A computed minibinder on the strand and helix face of RRP46

The surface covered here is a strand edge on the target, the loop that follows it, and one side of the helix after that. It is mostly greasy, with polar side chains around the rim and exposed backbone along the strand and loop. The target is exosome complex component RRP46 from Sauria, possibly one domain of it, and the binder is a 63-residue minibinder. All structures and outcomes in these notes are computed, and no binding has been measured.

Target sequence: METEQKRFDSGDLPALRRILCEQGLLSRPDGSASWMQGDTSVLVGVYGPTEVKVSKEIYDKATLEVLLRPKVGLPGVYERSREQMIKKTCEAVVLGTLHPRSSITVVLQVVTDAGSLLASCLNATCVGLMDAGLPMKSLFCGVTCALDADGNITLDPTAKQEKEAQSILTFAIDSTEKKVLMSSTKGTCSVEQLQKCIAASQLASDAIFQFYRDSAHRKYSKW
Starting binder sequence: SRTDKIKEFFKRNFDDVEVIELPNGSLLIFPGSDEDDSVQFAIDKDDIVYFSDNKEELEEALQ

In silico complex, binder last:
């Protein structure tokens, strides 16, 4: 269900499609969120920390797993690759040493893929982790850039824009130092184009982090 | 220098990376703490960036 406060907040986001987010939707996960970015929609459930099987146990920290479920069918190579990218991002910020010998599982369900899916999954994951109350060194977000043959950069591309792009670049960016935690790319670009995409993504990340704060404030200030 | 400018950019914007220049003028960018030392980016002598997502394409581009 879409809320009026998110529309007011999303109107200030430069070069990004409209963002809608709802937390705490599911009762079984320890944290949950629904993230919409334009027509792209992802549902996340975060489970844990819980008891882990001995074979998956890590002595001094939590075992973190990411499961990405496509809209239809079973996960394939694409989903397995993206699971590792999201896992890498989560491991960079989640304080797993506070939960040794336990399991944290992030389950993502793609509802609609209308472009910038990996970035939307990263954003949903961060909100889901926050909703689960897991301690993190910093927050993170995902931003996707599409480069066309002329070198024009489109932030938060639609599926059509991604299909027509020469290159697609997705960055996971942390909230404290705005550093790239993970990058995923298809195609090639020049060093100058990479630099411009990273700068644009870092600028856009400020808007996403402000959206996180606005969403958290609204949740706790409800009557 | 070209190498120094690119190294400064990655150090400023990425967490814990190293840059190595090859004899042919190409640059390799590694995660500094990555266990397997996987190349994250490669930049050829013409400043074209190749990414680790396509390891085979990366290796071919640096030949």

In the starting model, the binder's first helix lies over the target's helix: Phe9 packs against the target's Gln195 and Ile198, and Phe10 against its Leu194. Near the end of that helix, the binder's Asn13 pairs backbone to backbone with the target's Val180 and hydrogen-bonds to its Gln202. Phe14, in the loop just after, covers the target's Val180 and Ile198. On the binder's strands, Ile43 packs against the target's Val191, while Asp47 and Val49 pair through their backbones with the target's Val191 and Cys189. Val49 also packs on the target's Cys189, Ser190, Val191 and Leu194. Tyr50 and Phe51 cover the target's Thr188, Thr185 and Cys189, and Asp53 hydrogen-bonds to the backbone of Thr185. This design is the first baseline.

Trial 1 is a single swap in a binder loop, Asp53Asn. Relative to the baseline, it probably binds about the same, so the baseline stays. The old aspartate hydrogen-bonds to the backbone of the target's Thr185; the new asparagine holds no lasting contact with the target. The likely reading is that this one bond at the rim adds little.

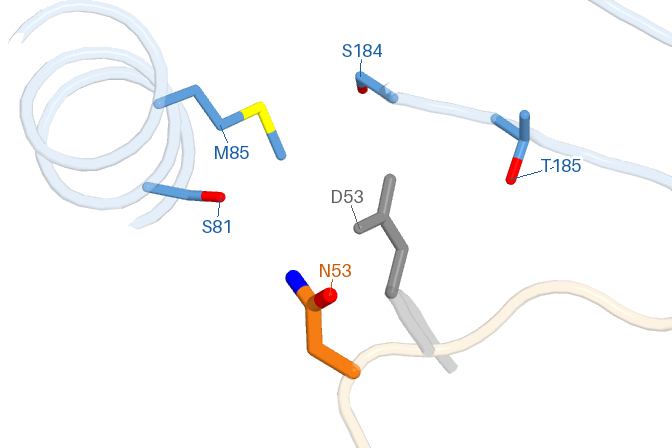
Close-up of Asp53Asn, with the old side chain in gray, the new one in orange and the target's Ser81, Met85, Ser184 and Thr185 in blue. Only one of the repeated predictions is pictured each time, with dashes for its possible hydrogen bonds; the text follows the consensus of the predictions, so the two can differ.

Trial 2 changes a residue on the binder's third strand, Phe41Gln. The swap seems to hurt binding badly in the prediction, and the baseline stays. Phe41 only grazes the target's Ser183 and Leu194, so its direct contacts do not account for so large a loss. With glutamine, the model no longer settles on a placement that can be trusted, and there are no new contacts to read. Perhaps a polar side chain is a poor replacement for a large greasy one here.

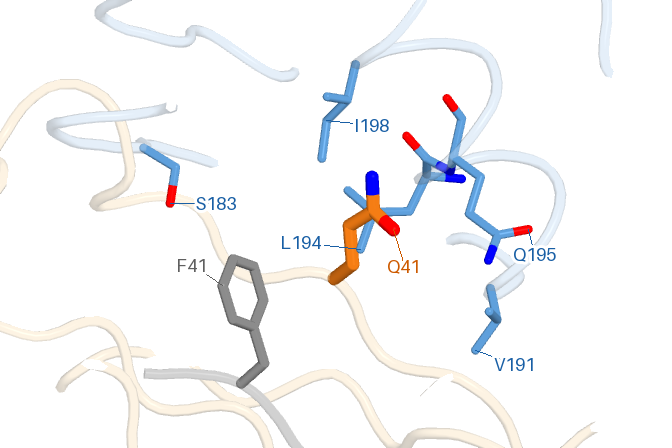
Close-up of Phe41Gln, the variant laid onto the earlier design's pose, with the target's Ser183, Val191, Leu194, Gln195 and Ile198.

Trial 3 is Asn13Leu, near the end of the binder's first helix. Once this variant is considered, binding is expected to fall far below the baseline, which is kept. Asn13 pairs through its backbone with the target's Val180 and also hydrogen-bonds to Gln202. Leucine has no polar side chain to replace the bond to Gln202, which may be part of the trouble. The variant's predicted placement is too uncertain to show more.

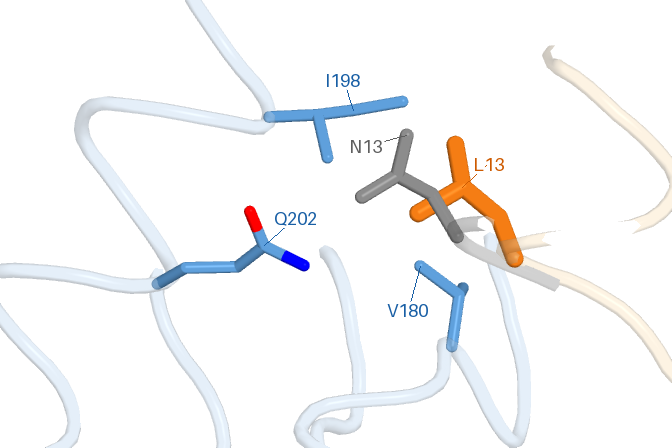
Close-up of Asn13Leu, with the target's Val180, Ile198 and Gln202.

Trial 4 combines four swaps: Ile6Leu in the first helix, Phe14Val in the loop after it, Asp47Glu on the fourth strand and Asn54Thr in a later loop. Relative to the baseline, the group probably binds far worse, and it is not carried forward. Before the change, Phe14 packs on the target's Val180 and Ile198, and Asp47 pairs with and packs on Val191. Ile6 only brushes Val191, and Asn54 has no steady contact. Valine offers less greasy surface than phenylalanine, a plausible contributor, but the four swaps cannot be separated and the variant has no dependable modelled pose.

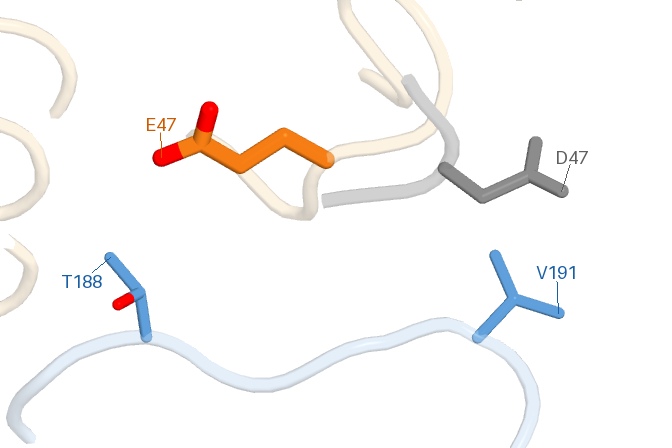
Close-up of Asp47Glu, the variant laid onto the earlier design's pose, with the target's Thr188 and Val191.

Trial 5 also makes four swaps: Phe9Met in the first helix, Phe14Ile and Asp15Thr in the following loop, and Val49Met on the fourth strand. Together they seem to hurt binding severely, by prediction, and the baseline stays. Phe9 and Phe14 supply aromatic packing on the target's helix, Asp15 lies lightly against Lys179 and Val180, and Val49 sits among Cys189, Ser190, Val191 and Leu194. Two aromatic rings are lost at once, which may matter, but no single swap can be blamed. The new arrangement is not predicted with confidence.

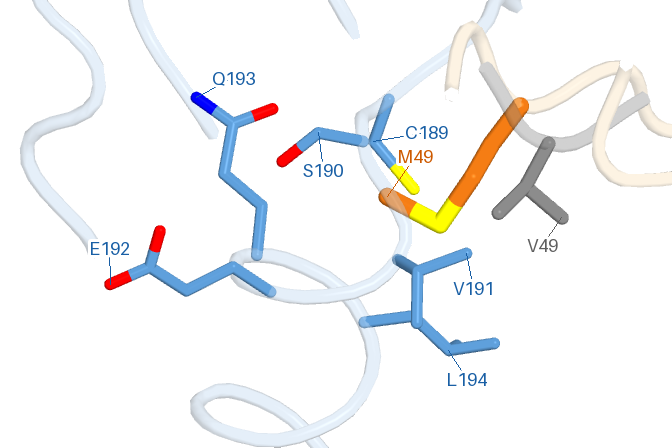
Close-up of Val49Met, the variant laid onto the earlier design's pose, with the target's Cys189, Ser190, Val191, Glu192, Gln193 and Leu194.

Trial 6 is a single swap on the binder's second strand, Pro31Gln. Once it is considered, binding is expected to increase relative to the baseline, and this variant becomes the new baseline. Proline has no steady contact with the target. Glutamine packs on the target's Lys88 and hydrogen-bonds to it, and its side chain also bonds to the backbone of Val180. Phe51 gains packing on Thr188 as well. The gain probably comes from a polar side chain meeting polar partners that were unused.

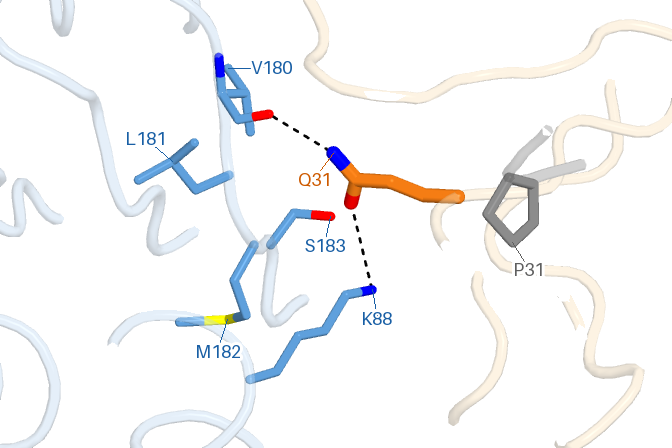
Close-up of Pro31Gln, with the target's Lys88, Val180, Leu181, Met182 and Ser183.

Trial 7 is Gln40Lys, on the binder's third strand. Relative to the baseline, it probably binds about the same, so the baseline does not move. Gln40 touches the target's Lys88 and Ser183 only lightly. The new lysine puts a second positive charge near Lys88, which is unfavorable on paper, yet the prediction shows no clear cost.

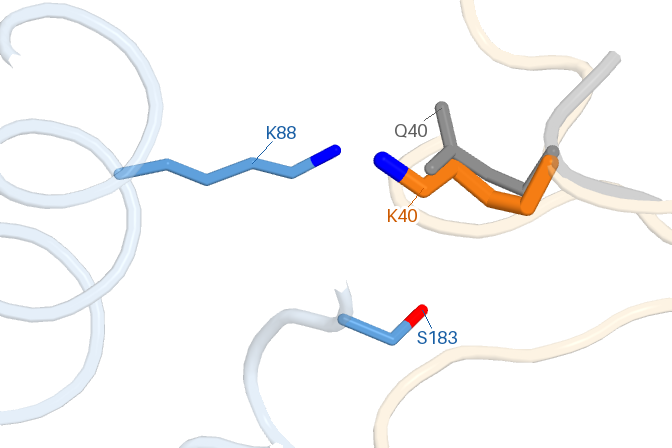
Close-up of Gln40Lys, with the target's Lys88 and Ser183.

Trial 8 groups Phe30Leu on the second strand, Gln40Lys and Ile43Val on the third, and Ile48Met on the fourth. The group seems not to matter for predicted binding, and the baseline stays. Residue 30 has no steady contact before or after. Lys40 has none either, and Val43 still packs on the target's Val191. Met48 goes from a light touch on Cys189 to packing on Cys189 and Ser190, and Phe9 adds contact with Leu194. These extra contacts bring no visible gain, and the contacts do not say why.

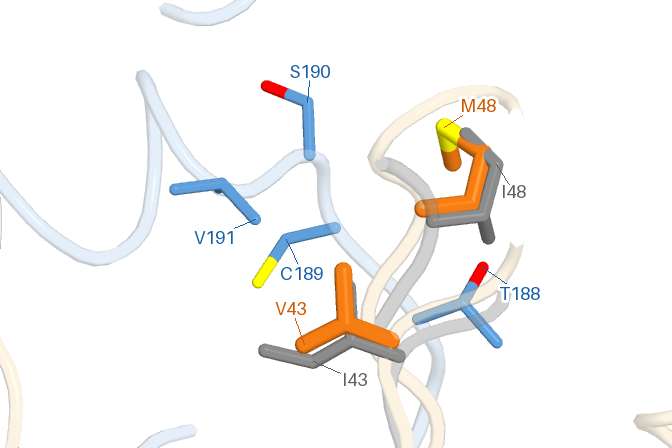
Close-up of Ile48Met and Ile43Val, with the target's Thr188, Cys189, Ser190 and Val191.

Trial 9 makes four swaps: Arg12Glu in the first helix, Asp15Ala and Glu35Asp in loops, and Ala42Gly on the third strand. Once the group is considered, binding is expected to increase relative to the baseline, and all four swaps are carried forward. Residue 12 lies lightly against the target's Lys179 in both versions, so a like charge gives way to an opposite one, a possible reason for the gain. Ala15 keeps its backbone pairing with Val180, though the packing Asp15 had on Leu181 is absent. Residues 35 and 42 have no steady contact in either version. No variant isolates any of the four.

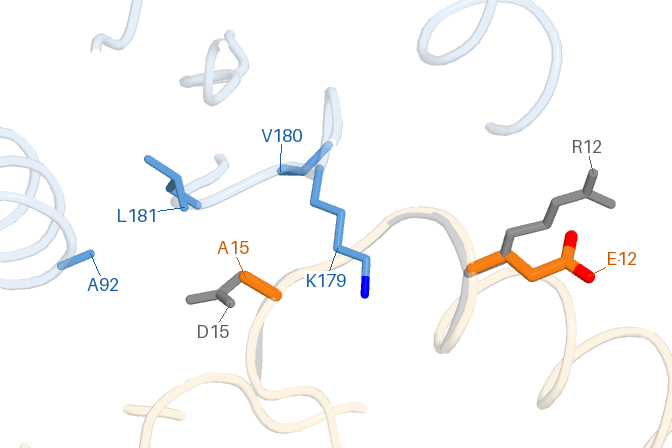
Close-up of Asp15Ala and Arg12Glu, with the target's Ala92, Lys179, Val180 and Leu181.

Trial 10 tests Ile43Val alone, on the third strand. Relative to the baseline, it probably binds about the same, and the baseline stays. Both side chains are greasy and both pack on the target's Val191, which fits the level result. Around them, Phe9 gains contact with Leu194 and Asn13 with Ile198, while Val49 loses its packing on Ser190.

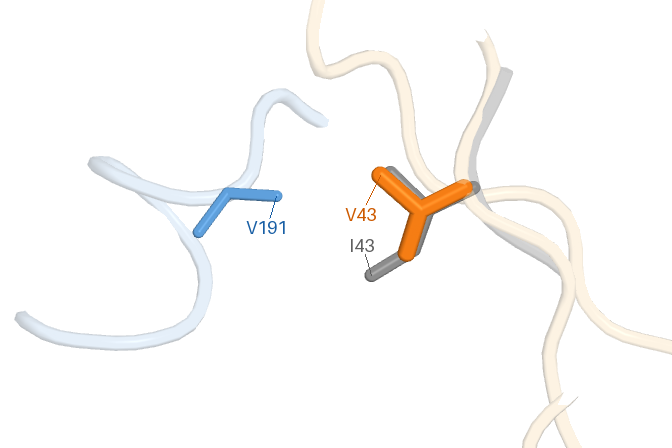
Close-up of Ile43Val, with the target's Val191.

Trial 11 combines Val39Gln in a loop, Gln40Lys and Phe41Ile on the third strand, and Ile48Met on the fourth. The group seems to help binding in the prediction, and it becomes the new baseline. Val39 has no steady contact, whereas Gln39 packs on the target's Ser184 and its side chain hydrogen-bonds to the backbone of Thr185. Met48 now packs on Ser190. Against that, residue 40 gives up a hydrogen bond to Ser183, and residue 41 trades packing on Leu194 for a light touch on Ser183. The new polar contacts of Gln39 may outweigh those losses, but the swaps are not tested apart in this setting.

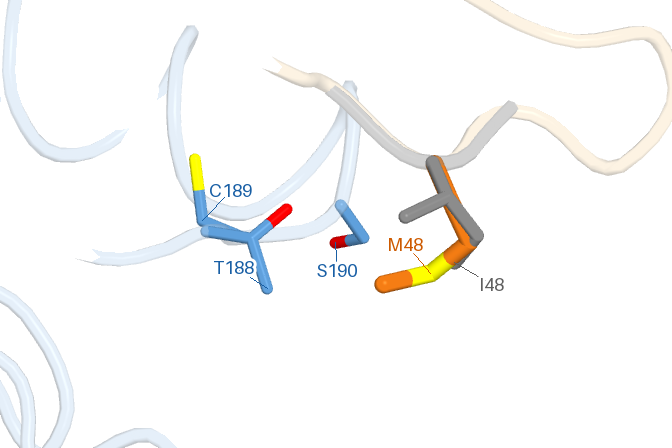
Close-up of Ile48Met, with the target's Thr188, Cys189 and Ser190.

Trial 12 groups Lys11Arg in the first helix, Asp36Glu in a loop, and Asp47Asn and Met48Arg on the fourth strand. Once the group is considered, predicted binding is expected to stay level with the baseline, which is kept. Arg11 touches the target's Lys179 as lightly as Lys11 did. Glu36 loses the salt bridge that Asp36 makes with Lys88, while Asn47 keeps both the backbone pairing and the packing on Val191. Arg48 packs on Cys189 instead of Ser190, and Val49 loses Leu194. The contacts do not show what offsets these losses.

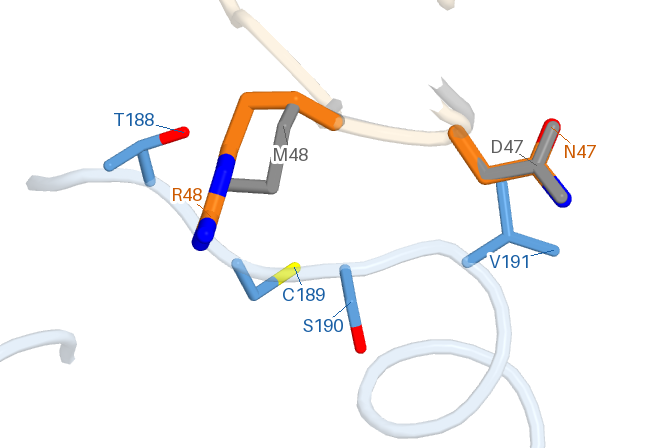
Close-up of Asp47Asn and Met48Arg, with the target's Thr188, Cys189, Ser190 and Val191.

Trial 13 combines Ile6Asn and Phe9Ala in the first helix, Asp36Glu in a loop and Ile43Val on the third strand. Relative to the baseline, the group probably binds worse, and it is set aside. Ala9 keeps the target's Gln195 but loses Ile198, as expected for a much smaller side chain. Asn6 gains packing on Val191, Glu36 loses the salt bridge to Lys88, and Val43 holds its place. Elsewhere, Asn13 loses its bond to Gln202 and Gln39 loses both of its contacts, while Asn13 gains Ile198 and Met48 gains Cys189. The shrunken side chain at 9 is a reasonable suspect, not a proven one.

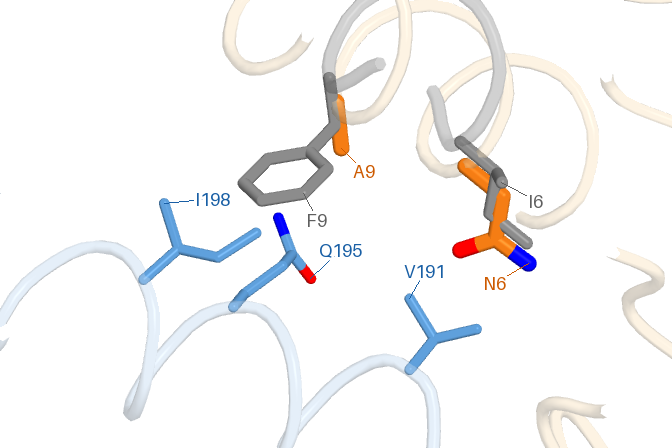
Close-up of Phe9Ala and Ile6Asn, with the target's Val191, Gln195 and Ile198.

Trial 14 makes four swaps: Ile6Leu in the first helix, and Phe14Leu, Ala15Lys and Asp37Pro in loops. Together they seem not to matter for predicted binding, so the baseline stays. Leu14 still packs on the target's Val180 but loses Ile198. Lys15 forms a salt bridge with Glu177, packs on Lys179 and Leu181, and keeps the backbone pairing with Val180. Leu6 makes only light contacts, and Pro37 loses a light one with Gln84. The opposite charges at Lys15 and Glu177 may make up for the lost packing.

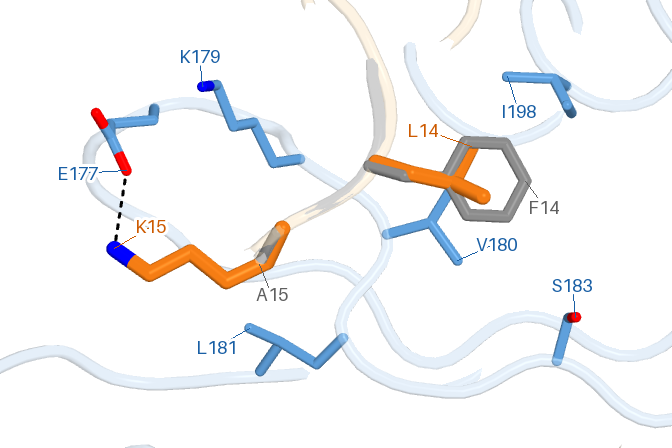
Close-up of Ala15Lys and Phe14Leu, with the target's Glu177, Lys179, Val180, Leu181, Ser183 and Ile198.

Trial 15 combines Phe9Gln in the first helix, Phe14Tyr in the loop after it, and Asp47Glu and Phe51Tyr on the fourth strand. Once the group is considered, binding is expected to decrease relative to the baseline, which stays. Gln9 keeps the target's Gln195 but loses Ile198, where a polar side chain is a weaker match. Tyr14 and Glu47 keep their listed contacts. Tyr51 gains a hydrogen bond to Thr185 but loses Cys189, and Gln39 loses Ser184. Ile6 and Asn13 pick up new contacts, which evidently do not compensate in the prediction.

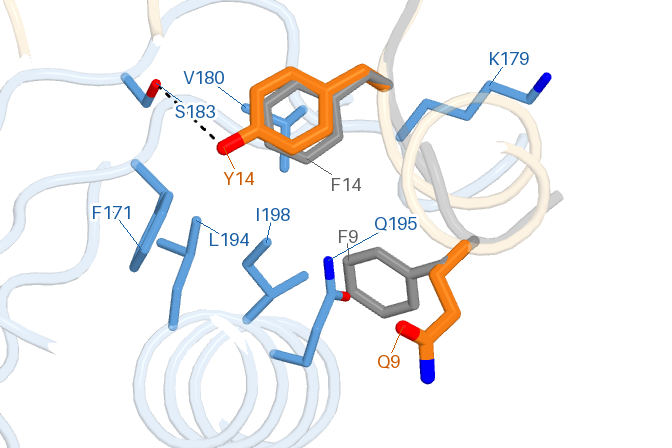
Close-up of Phe14Tyr and Phe9Gln, with the target's Phe171, Lys179, Val180, Ser183, Leu194, Gln195 and Ile198.

The best design overall is the baseline set in trial 11, which carries the swaps of trials 6, 9 and 11. It is predicted to bind far better than the starting design, and its modelled interface is confident.

Final binder sequence: SRTDKIKEFFKENFADVEVIELPNGSLLIFQGSDDDDSQKIGIDKDDMVYFSDNKEELEEALQ

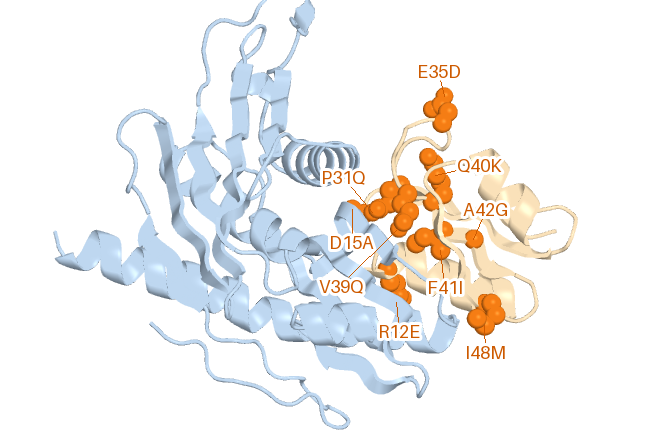
The whole final complex, target in pale blue and binder in pale orange, with the side chains that differ from the start shown as orange spheres.

For this target, the predictions favor a greasy first helix on the binder, with Phe9 and Phe10 over the target's Leu194, Gln195 and Ile198. Every group that replaces Phe9 is predicted to do worse, though never with that swap alone. Position 14 also favors a greasy side chain on Val180; leucine is tolerated in one group, while valine, isoleucine and tyrosine appear only in losing groups. Asn13 is best kept, since leucine there is costly by itself. Position 41 appears to need a greasy residue: glutamine alone is very costly, while isoleucine sits in a winning group. At 43, isoleucine and valine serve equally well against Val191.

Around the rim, polar side chains are favored where they reach polar partners. Gln31, supported by a single swap, meets Lys88 and the backbone of Val180; Gln39, supported only within a group, meets Ser184 and the backbone of Thr185. Not every polar contact counts, since the bond from Asp53 can go without a predicted cost, and a group that loses the Asp36 salt bridge stays level. On the fourth strand, the backbone pairings of Asp47 and Val49 are worth preserving, and the one group that changes Val49 fares far worse. What the predictions advise against is trimming or polarizing the greasy core, above all at several positions at once.